Reshaping a minibinder against NrdR

The target is the transcriptional repressor NrdR from an Actinomycetes bacterium, or possibly one domain of it. The site is mostly helical, with some loops, and mixes hydrophobic and charged side chains. The binder is a helical miniprotein of 91 residues.

Target sequence: MHRFTTFERMDEVPLMITKTKGTRESFDRGKLISGVMAAAKGRPIDDDAVNALADSVEEELRLGGGGDVPSTRVGLAVLDRLRELDEVAYMRFASVYKNFDGAQDFQREAALLDKSPVS

Starting binder sequence: DDDDAADLFAALSDDQRPILRDVQRALRRIERRAARRDFSPDDLQDLLFDAIEVFIRLRRRYPEAEARRLILQHLYRRLARLERRQRRRRQ

Computed backbone of the complex, before any changes:
């Protein structure tokens, strides 16, 4: 008789996040939650919604093969869920998810500022 | 590849990308001034987060050009408030 009643949580197995510059770090659930909570400051989003979001994101990343995950994919997974929760938190998170080291965005934004008609 | 940062910006809708771009552009001007005044990273993030919320409301009520002018005025008022608060903490 084969039994599958016992399994170990794999919470300590690291998801590895690959940054834009090629740097790798382990997935940090606490860091993700802190970032979402910062974006949700003053918004009608409770702690349970934030924790459920974090659980859902981690599950998606593990089911998608786990292992080496681009930082953008983590950010997009969070954004997908925030879009359904709160537009302000969603846009705040997009504005400060800097784990991808968006050097191209800074250069592009600097060029647009130089051409801005603002006086 | 190394275009991951651009993908997050691109994931915003066509309506939302200009909002974030305009707020970030306005904040870049404020950040250059704020860096000379020793504002903390938390203060700058508070400005950005406030600006995003305010600009979304402004865009619901005003044409884009007017909302752009109003968000700059808002950010300069917030910077002045932060500067006054910093002076009082040192006394």
């Amino acid at each position: 008789m084969h039994r599958f009643t016992t399994f170990e949580r794999m919470d300590e197995v690291p998801l590895m996040i690959t940054k834009t510059k090629g740097t790798r770090e382990s997935f940090d659930r606490g860091k993700l939650i802190s970032g979402v909570m910062a974006a949700a400051k003053g918004r009608p989003i409770d702690d349970d919604a934030v924790n459920a979001l974090a659980d859902s994101v981690e599950e998606e990343l593990r089911l998608g093969g786990g292992g080496d995950v681009p930082s953008t994919r983590v950010g997009l997974a969070v954004l997908d869920r925030l879009r359904e929760l709160d537009e302000v938190a969603y846009m705040r998170f997009a504005s400060v998810y800097k784990n991808f080291d968006g050097a191209q965005d800074f250069q592009r934004e600097a060029a647009l500022l130089d051409k801005s008609p603002v006086s | 590849d190394d275009d991951d940062a651009a993908d997050l910006f691109a994931a915003l809708s066509d309506d939302q990308r200009p909002i974030l771009r305009d707020v970030q552009r306005a904040l870049r001007r404020i950040e250059r001034r704020a860096a000379r005044r020793d504002f903390s990273p938390d203060d700058l993030q508070d400005l950005l987060f406030d600006a995003i919320e305010v600009f979304i409301r402004l865009r619901r009520r005003y044409p884009e050009a007017e909302a752009r002018r109003l968000i700059l005025q808002h950010l300069y008022r917030r910077l002045a408030r932060l500067e006054r608060r910093q002076r009082r903490r040192r006394q």

All structures and binding effects described here are computed, and nothing has been measured. Each step makes one substitution in the parent sequence, meaning the best design so far, and is judged against it.

At the start, helix 1 of the binder lays L8 against target T72, G75, L76, L79 and Y97. Helix 2 lies along target Y90, M91 and S95, while helix 3 reaches target A38, A39 and the stretch from E87 to V96.

What happens with R60I, in helix 3? Predicted affinity falls. Binder R60 forms a salt bridge with target E87, whereas isoleucine makes no steady contact. The binder shifts, bringing its Q24 against target F106, but this apparently does not make up for the lost charge pair. The parent keeps R60.

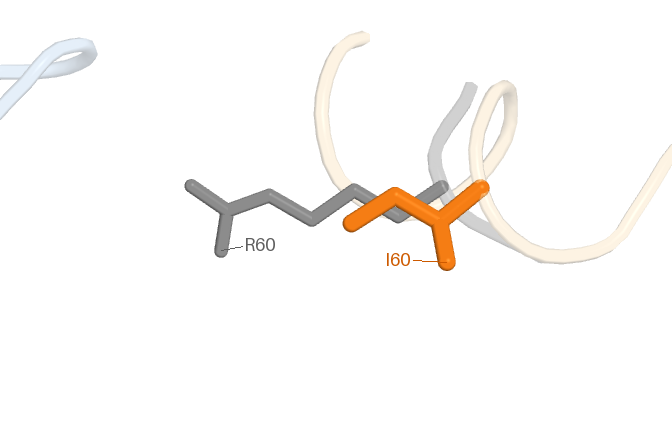
R60I, with the old binder laid onto the new pose and the old side chain gray, the new one orange and target residues blue, though none is near enough to appear here. Throughout, dashed lines are the polar contacts of just the one model drawn; the discussion ignores those that don't recur across predictions.

How does F49V, also in helix 3, fare? The modelled interface deteriorates sharply. Binder F49 rests against target A38, A39, R92 and V96, and has a backbone hydrogen bond with R92. With valine, the binder can no longer be placed reliably, so its new contacts are unknown. A small branched side chain probably cannot fill the space that the ring occupies.

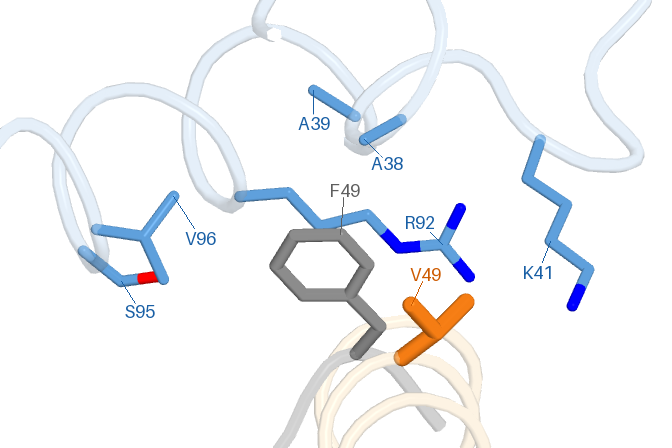
F49V laid onto the parent's pose, with target A38, A39, R92 and V96.

What does I56N do, two turns along the same helix? Computed binding drops steeply, and again the docking is too uncertain to read. Binder I56 sits against target E87, V88 and M91. Asparagine is of similar size but polar, which suggests that covering the target's valine and methionine takes a hydrophobic group. The starting sequence remains the parent.

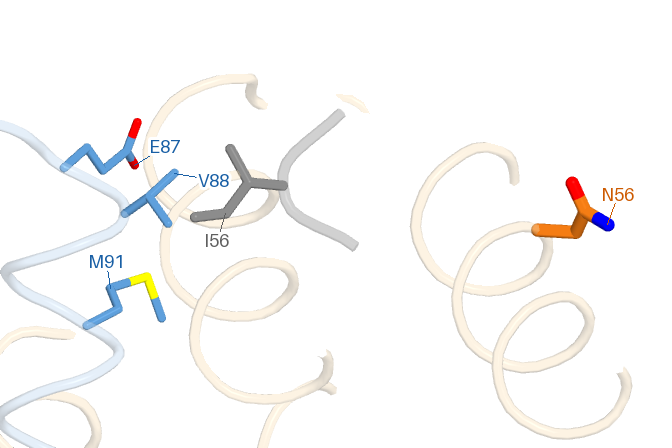
I56N laid onto the parent's pose, with target E87, V88 and M91.

What follows from D4E, in helix 1? Predicted affinity rises. Binder D4 touches target T72 and hydrogen-bonds to it. Glutamate still touches T72 but bonds to target T20 and S71 instead, plausibly because its extra methylene lets the carboxylate reach their hydroxyls. The pose also moves, and binder R28 meets target E109, so the gain may not be purely local. D4E joins the parent sequence.

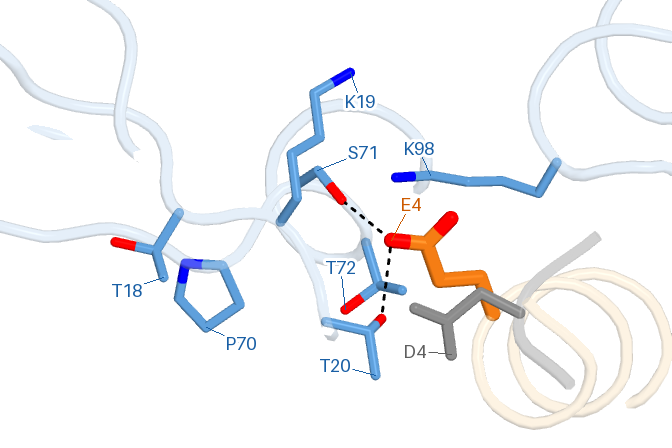
D4E, with target T20, S71, T72 and neighbouring residues.

Does F9L, further along helix 1, make a difference? The modelled interface is about as good as before. Binder F9 has no lasting target contact in this parent, while leucine reaches target L113. Meanwhile the binder shifts and its R28 leaves target E109, so the gain and loss may cancel. F9 stays.

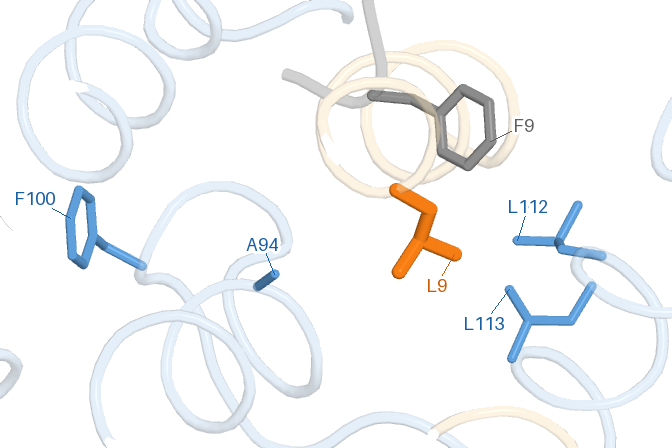
F9L, with target A94, F100, L112 and L113.

What about R32T, in helix 2? Computed binding hardly moves. Binder R32 only grazes target L113, and threonine has no regular partner. Elsewhere, binder D1 picks up a backbone hydrogen bond with target T20. Position 32 seems too peripheral for this swap to matter, and the parent is unchanged.

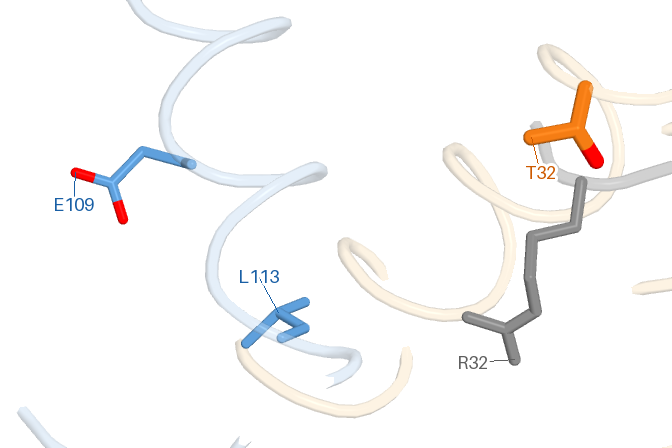
R32T, with target E109 and L113.

Where does Q24F, in the middle of helix 2, lead? The variant is superior by the score. Binder Q24 has no steady target contact in the parent, but phenylalanine nestles among target S95, F106, E109, A110 and L113. A large nonpolar ring suits this partly hydrophobic patch, and filling it probably accounts for much of the gain.

The pose adjusts as well. Binder R28 parts from target E109, while binder D2 forms salt bridges with target K98 and R108 and touches L112. Q24F is carried forward, so the parent sequence now holds both D4E and Q24F.

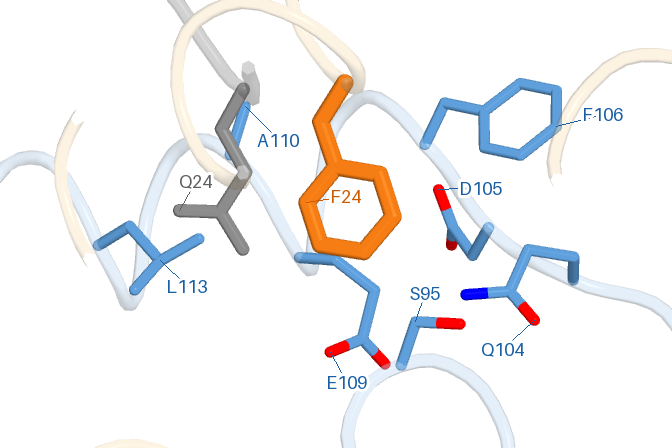
Q24F, with target S95, F106, E109, A110 and L113.

How does the design respond to A5R, in helix 1? Predicted affinity is essentially unchanged. Binder A5 simply touches target K98. Arginine hydrogen-bonds to the backbone of target A94, S95 and Y97, lies against N99 and pairs with E109. However, binder D2 loses its salt bridge to target K98, and binder I56 leaves target E87. The new polar bonds may only repay the cost of taking arginine out of water, and A5 is retained.

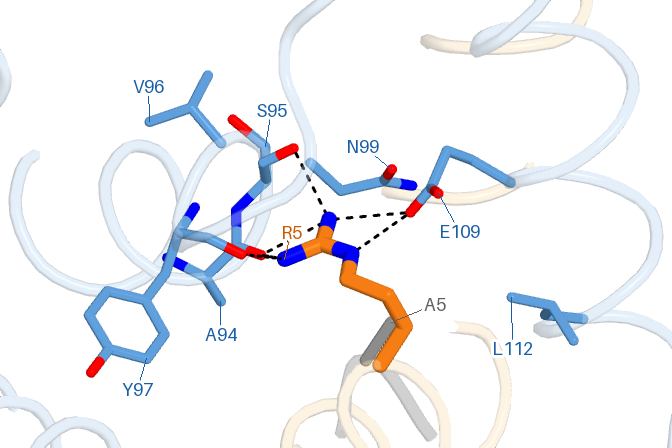
A5R, with target A94, S95, Y97, N99 and E109.

What is the effect of L20V, in helix 2? Computed binding goes down by a wide margin. Binder L20 spans target S95 and L113, while the shorter valine reaches only S95. Binder L12 gains target A94, but binder E4, A5 and F9 lose their links to target S71, K98 and L112, respectively. Leucine's reach may help to seat helix 1 as well as its own helix, and it stays.

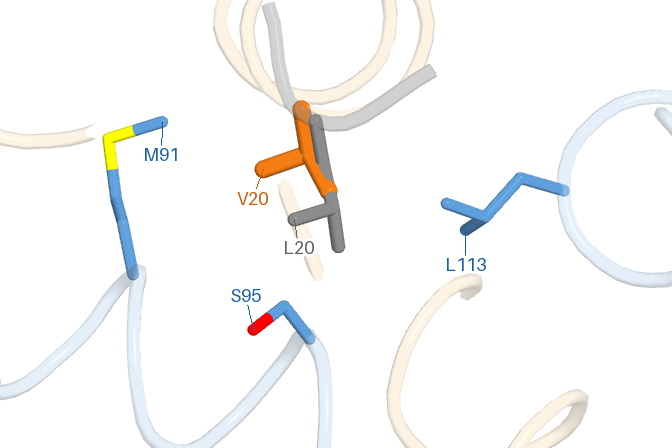
L20V, with target M91, S95 and L113.

And L27Q, on the same face of helix 2? This variant is far inferior by the score. Binder L27 leans on target F106, and glutamine does not hold that contact. Binder D2 also lets go of target K98, R108 and L112, although binder A5 and L20 gain target D105 and M91. A polar amide is probably a poor cover for the target's aromatic ring, and the parent keeps L27.

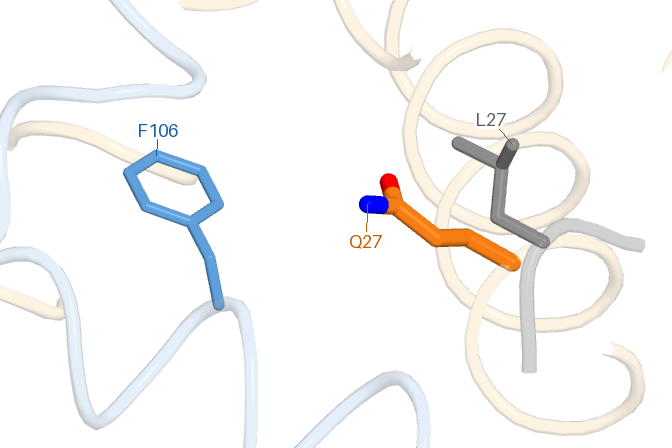
L27Q, with target F106.

What comes of A5I, back in helix 1? The modelled interface deteriorates. Isoleucine keeps alanine's contact with target K98 and adds L112, but binder L8 slips off target L79 and binder D2 loses its salt bridge with K98. Size alone is an unlikely cause, since arginine is tolerated here. A stiff side chain branched close to the backbone may fit less easily than a flexible one, and A5 remains.

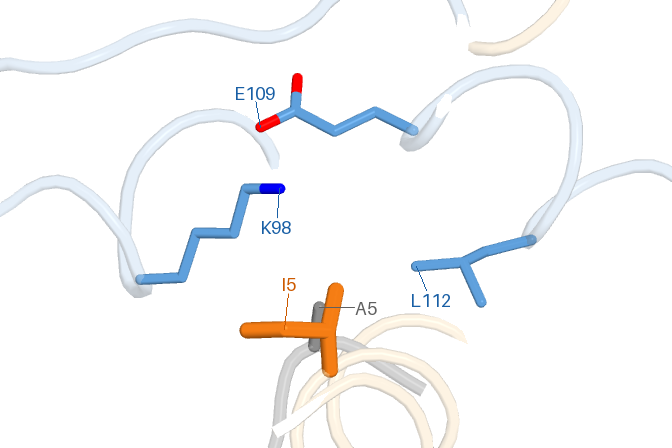
A5I, with target K98, E109 and L112.

How does F9L behave now that the parent contains F24? Predicted affinity again stays roughly level. Binder F9 now touches target L112 and L113, and leucine does the same. Binder R17 gains hydrogen bonds to the backbone of target L113 and K115, while binder D2 loses target K98 and binder I56 loses target E87. Either hydrophobic side chain seems adequate, and the parent keeps F9.

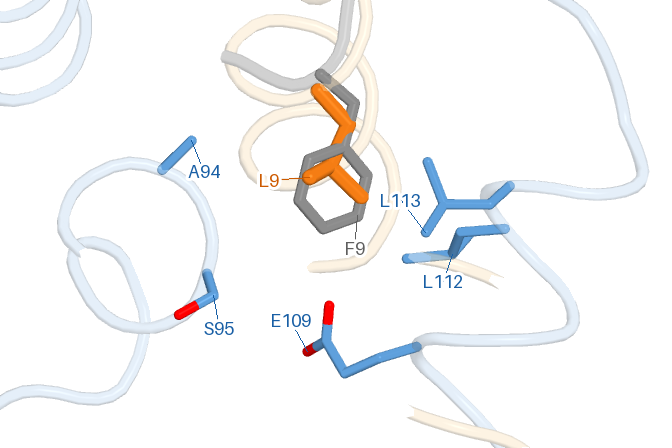
F9L in the parent containing F24, with target A94, L112 and L113.

What does E4Y bring to helix 1? Computed binding is much the same. Binder E4 hydrogen-bonds to target S71 and touches T72. Tyrosine gives up that bond but lies across target T20, S71, T72 and K98, while binder D2 loses target K98 and L112 and binder A5 loses K98. Broader packing may stand in for the hydrogen bond, with reach being what glutamate and tyrosine both offer over aspartate. E4 stays.

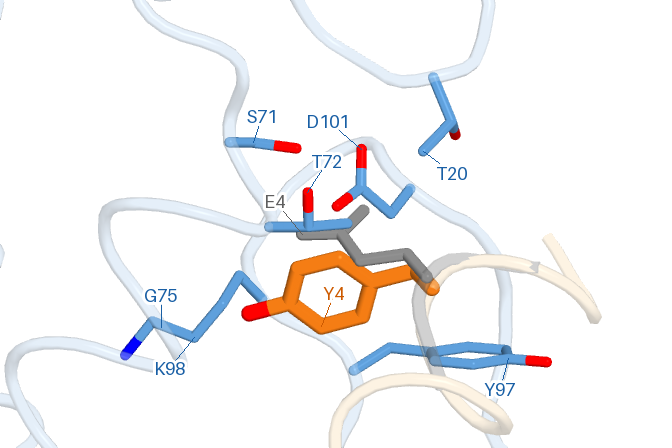
E4Y, with target T20, S71, T72 and K98.

How does R17S, in helix 2, turn out? Predicted affinity falls markedly. Binder R17 lies against target L113, which serine does not reach. The pose shifts, binder D2 leaves target R108 and L112, and binder L12 replaces L8 against target L79. The hydrocarbon stem of arginine may be serving as hydrophobic packing, and serine is also less favourable in a helix. R17 is retained.

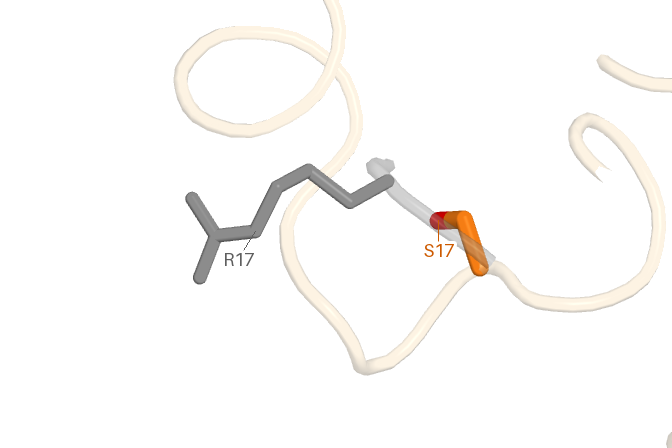
R17S, with the old binder laid onto the new pose and no target residue close enough to show.

What happens with A11Q, at the end of helix 1? The modelled interface deteriorates badly. Binder A11 has a backbone hydrogen bond with target Y90. Glutamine preserves it, adds another with target R83 and touches L76. Further off, binder E4 and L20 gain target T20 and M91, while binder D2 and A5 lose target K98 and E4 loses its bond to S71. These contacts do not clearly explain so large a drop, though a bigger side chain may crowd the helix. A11 stays.

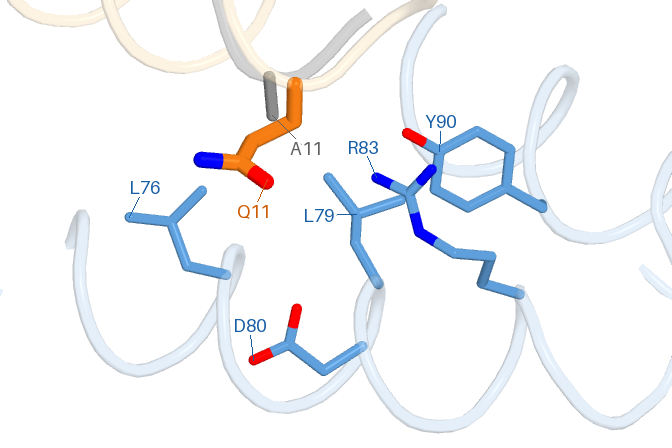
A11Q, with target L76, R83 and Y90.

What does L20I do, swapping one isomer for another? Computed binding goes down, though less than with valine. Isoleucine keeps leucine's contact with target L113 but trades S95 for M91. Binder D2 and A5 lose target K98, and binder E31 leaves target F106. Both valine and isoleucine branch next to the backbone, so leucine's shape appears to matter along with its size. The parent keeps L20.

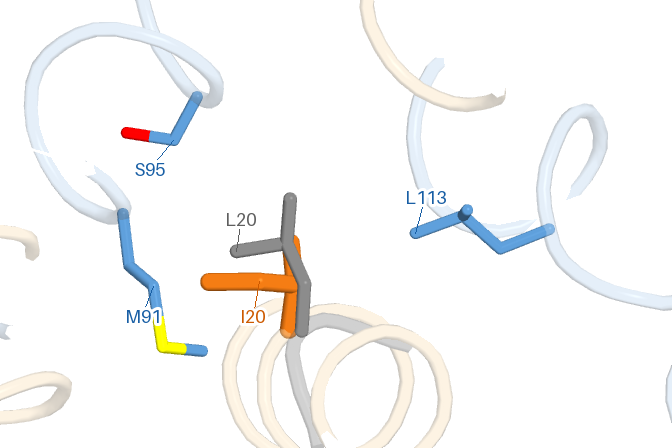
L20I, with target M91, S95 and L113.

How does D2P, near the binder's N terminus, compare? The two are about equal by the score. Binder D2 forms salt bridges with target K98 and R108 and rests on R108 and L112, whereas proline merely brushes those last two. Binder I56 also leaves target E87. The salt bridges therefore seem to contribute little, which makes their loss a weak explanation for other outcomes. Proline is often tolerated at the start of a helix, but with no gain, D2 remains.

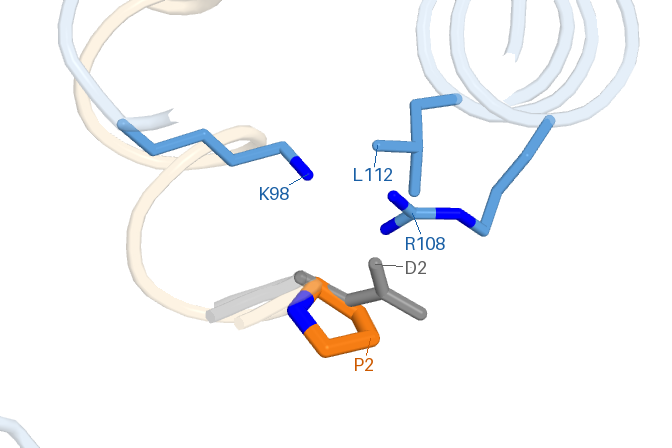
D2P, with target K98, R108 and L112.

What results from E31L, late in helix 2? Predicted affinity falls. Binder E31 touches target F106, and so does leucine, so the more hydrophobic residue finds no new partner. Binder E4 gains target K98, but binder D2 loses K98 and L112, and binder F9 loses L112. The contacts leave the cause unclear, though glutamate may help steady a helix so rich in arginine. It is kept.

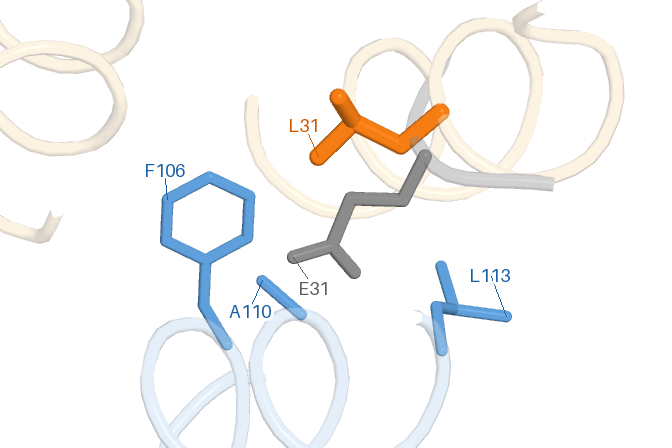
E31L, with the old binder laid onto the new pose, and target F106, A110 and L113.

What about Q16R, at the start of helix 2? The variant is inferior by the score. Binder Q16 hydrogen-bonds to target E87 and lies against Y90 and M91. Arginine forms a salt bridge with E87 and keeps M91, but gives up Y90. Binder E4 and L12 gain target T20 and A94, while binder D2 loses target K98 and L112. Glutamine's snug fit is perhaps worth more than the added charge pair, and Q16 stays.

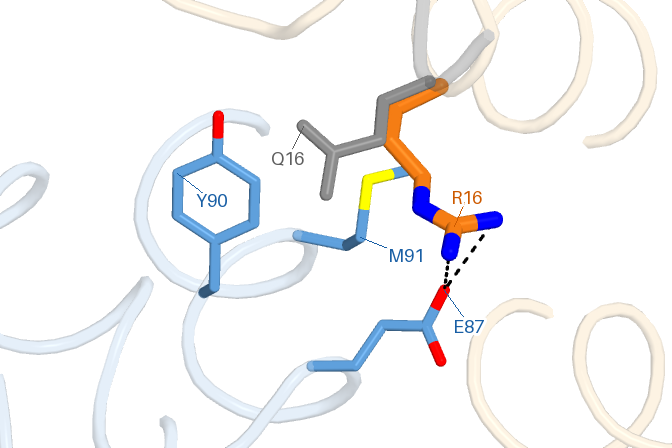
Q16R, with target E87, Y90 and M91.

The best design overall carries D4E and Q24F. It is far superior to the starting sequence by the score, and its interface is modelled with confidence.

Final binder sequence: DDDEAADLFAALSDDQRPILRDVFRALRRIERRAARRDFSPDDLQDLLFDAIEVFIRLRRRYPEAEARRLILQHLYRRLARLERRQRRRRQ

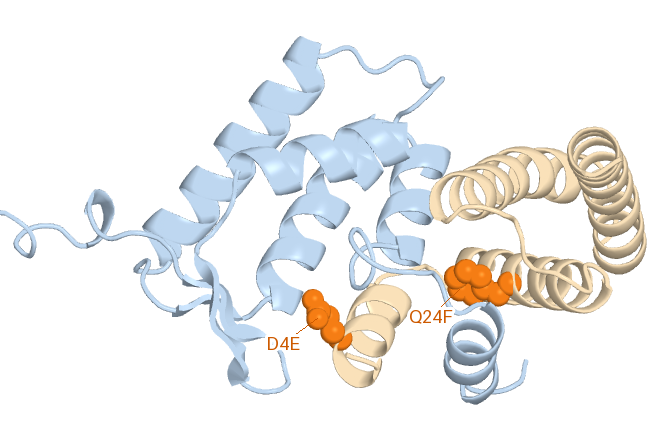
The final complex, with the target pale blue, the binder pale orange and the side chains that differ from the start as orange spheres.

For this target, the predictions favor well-fitted hydrophobic packing from helices 2 and 3. Helix 3 needs a large ring at binder position 49, against target A38, A39, R92 and V96, and a nonpolar residue at 56, against target V88 and M91. Helix 2 does best with phenylalanine at 24, between target F106 and L113, leucine at 20, spanning target S95 and L113, and leucine at 27, on target F106. A long side chain at 17 also appears to matter, reaching target L113.

Around these, the predictions favor a longer side chain than aspartate at binder position 4, near target S71 and T72, along with alanine at 11, glutamine at 16 and glutamate at 31. Arginine at 60 is preferred to isoleucine, although its salt bridge with target E87 is absent from the final model. Binder positions 2, 9 and 32 tolerate the substitutions tried.

The changes to avoid are shrinking the main packing residues or making them polar, and placing side chains that branch near the backbone at binder positions 5 or 20. Extra hydrogen bonds and salt bridges do not reliably raise predicted affinity, so each new contact is best judged alongside what it disturbs elsewhere.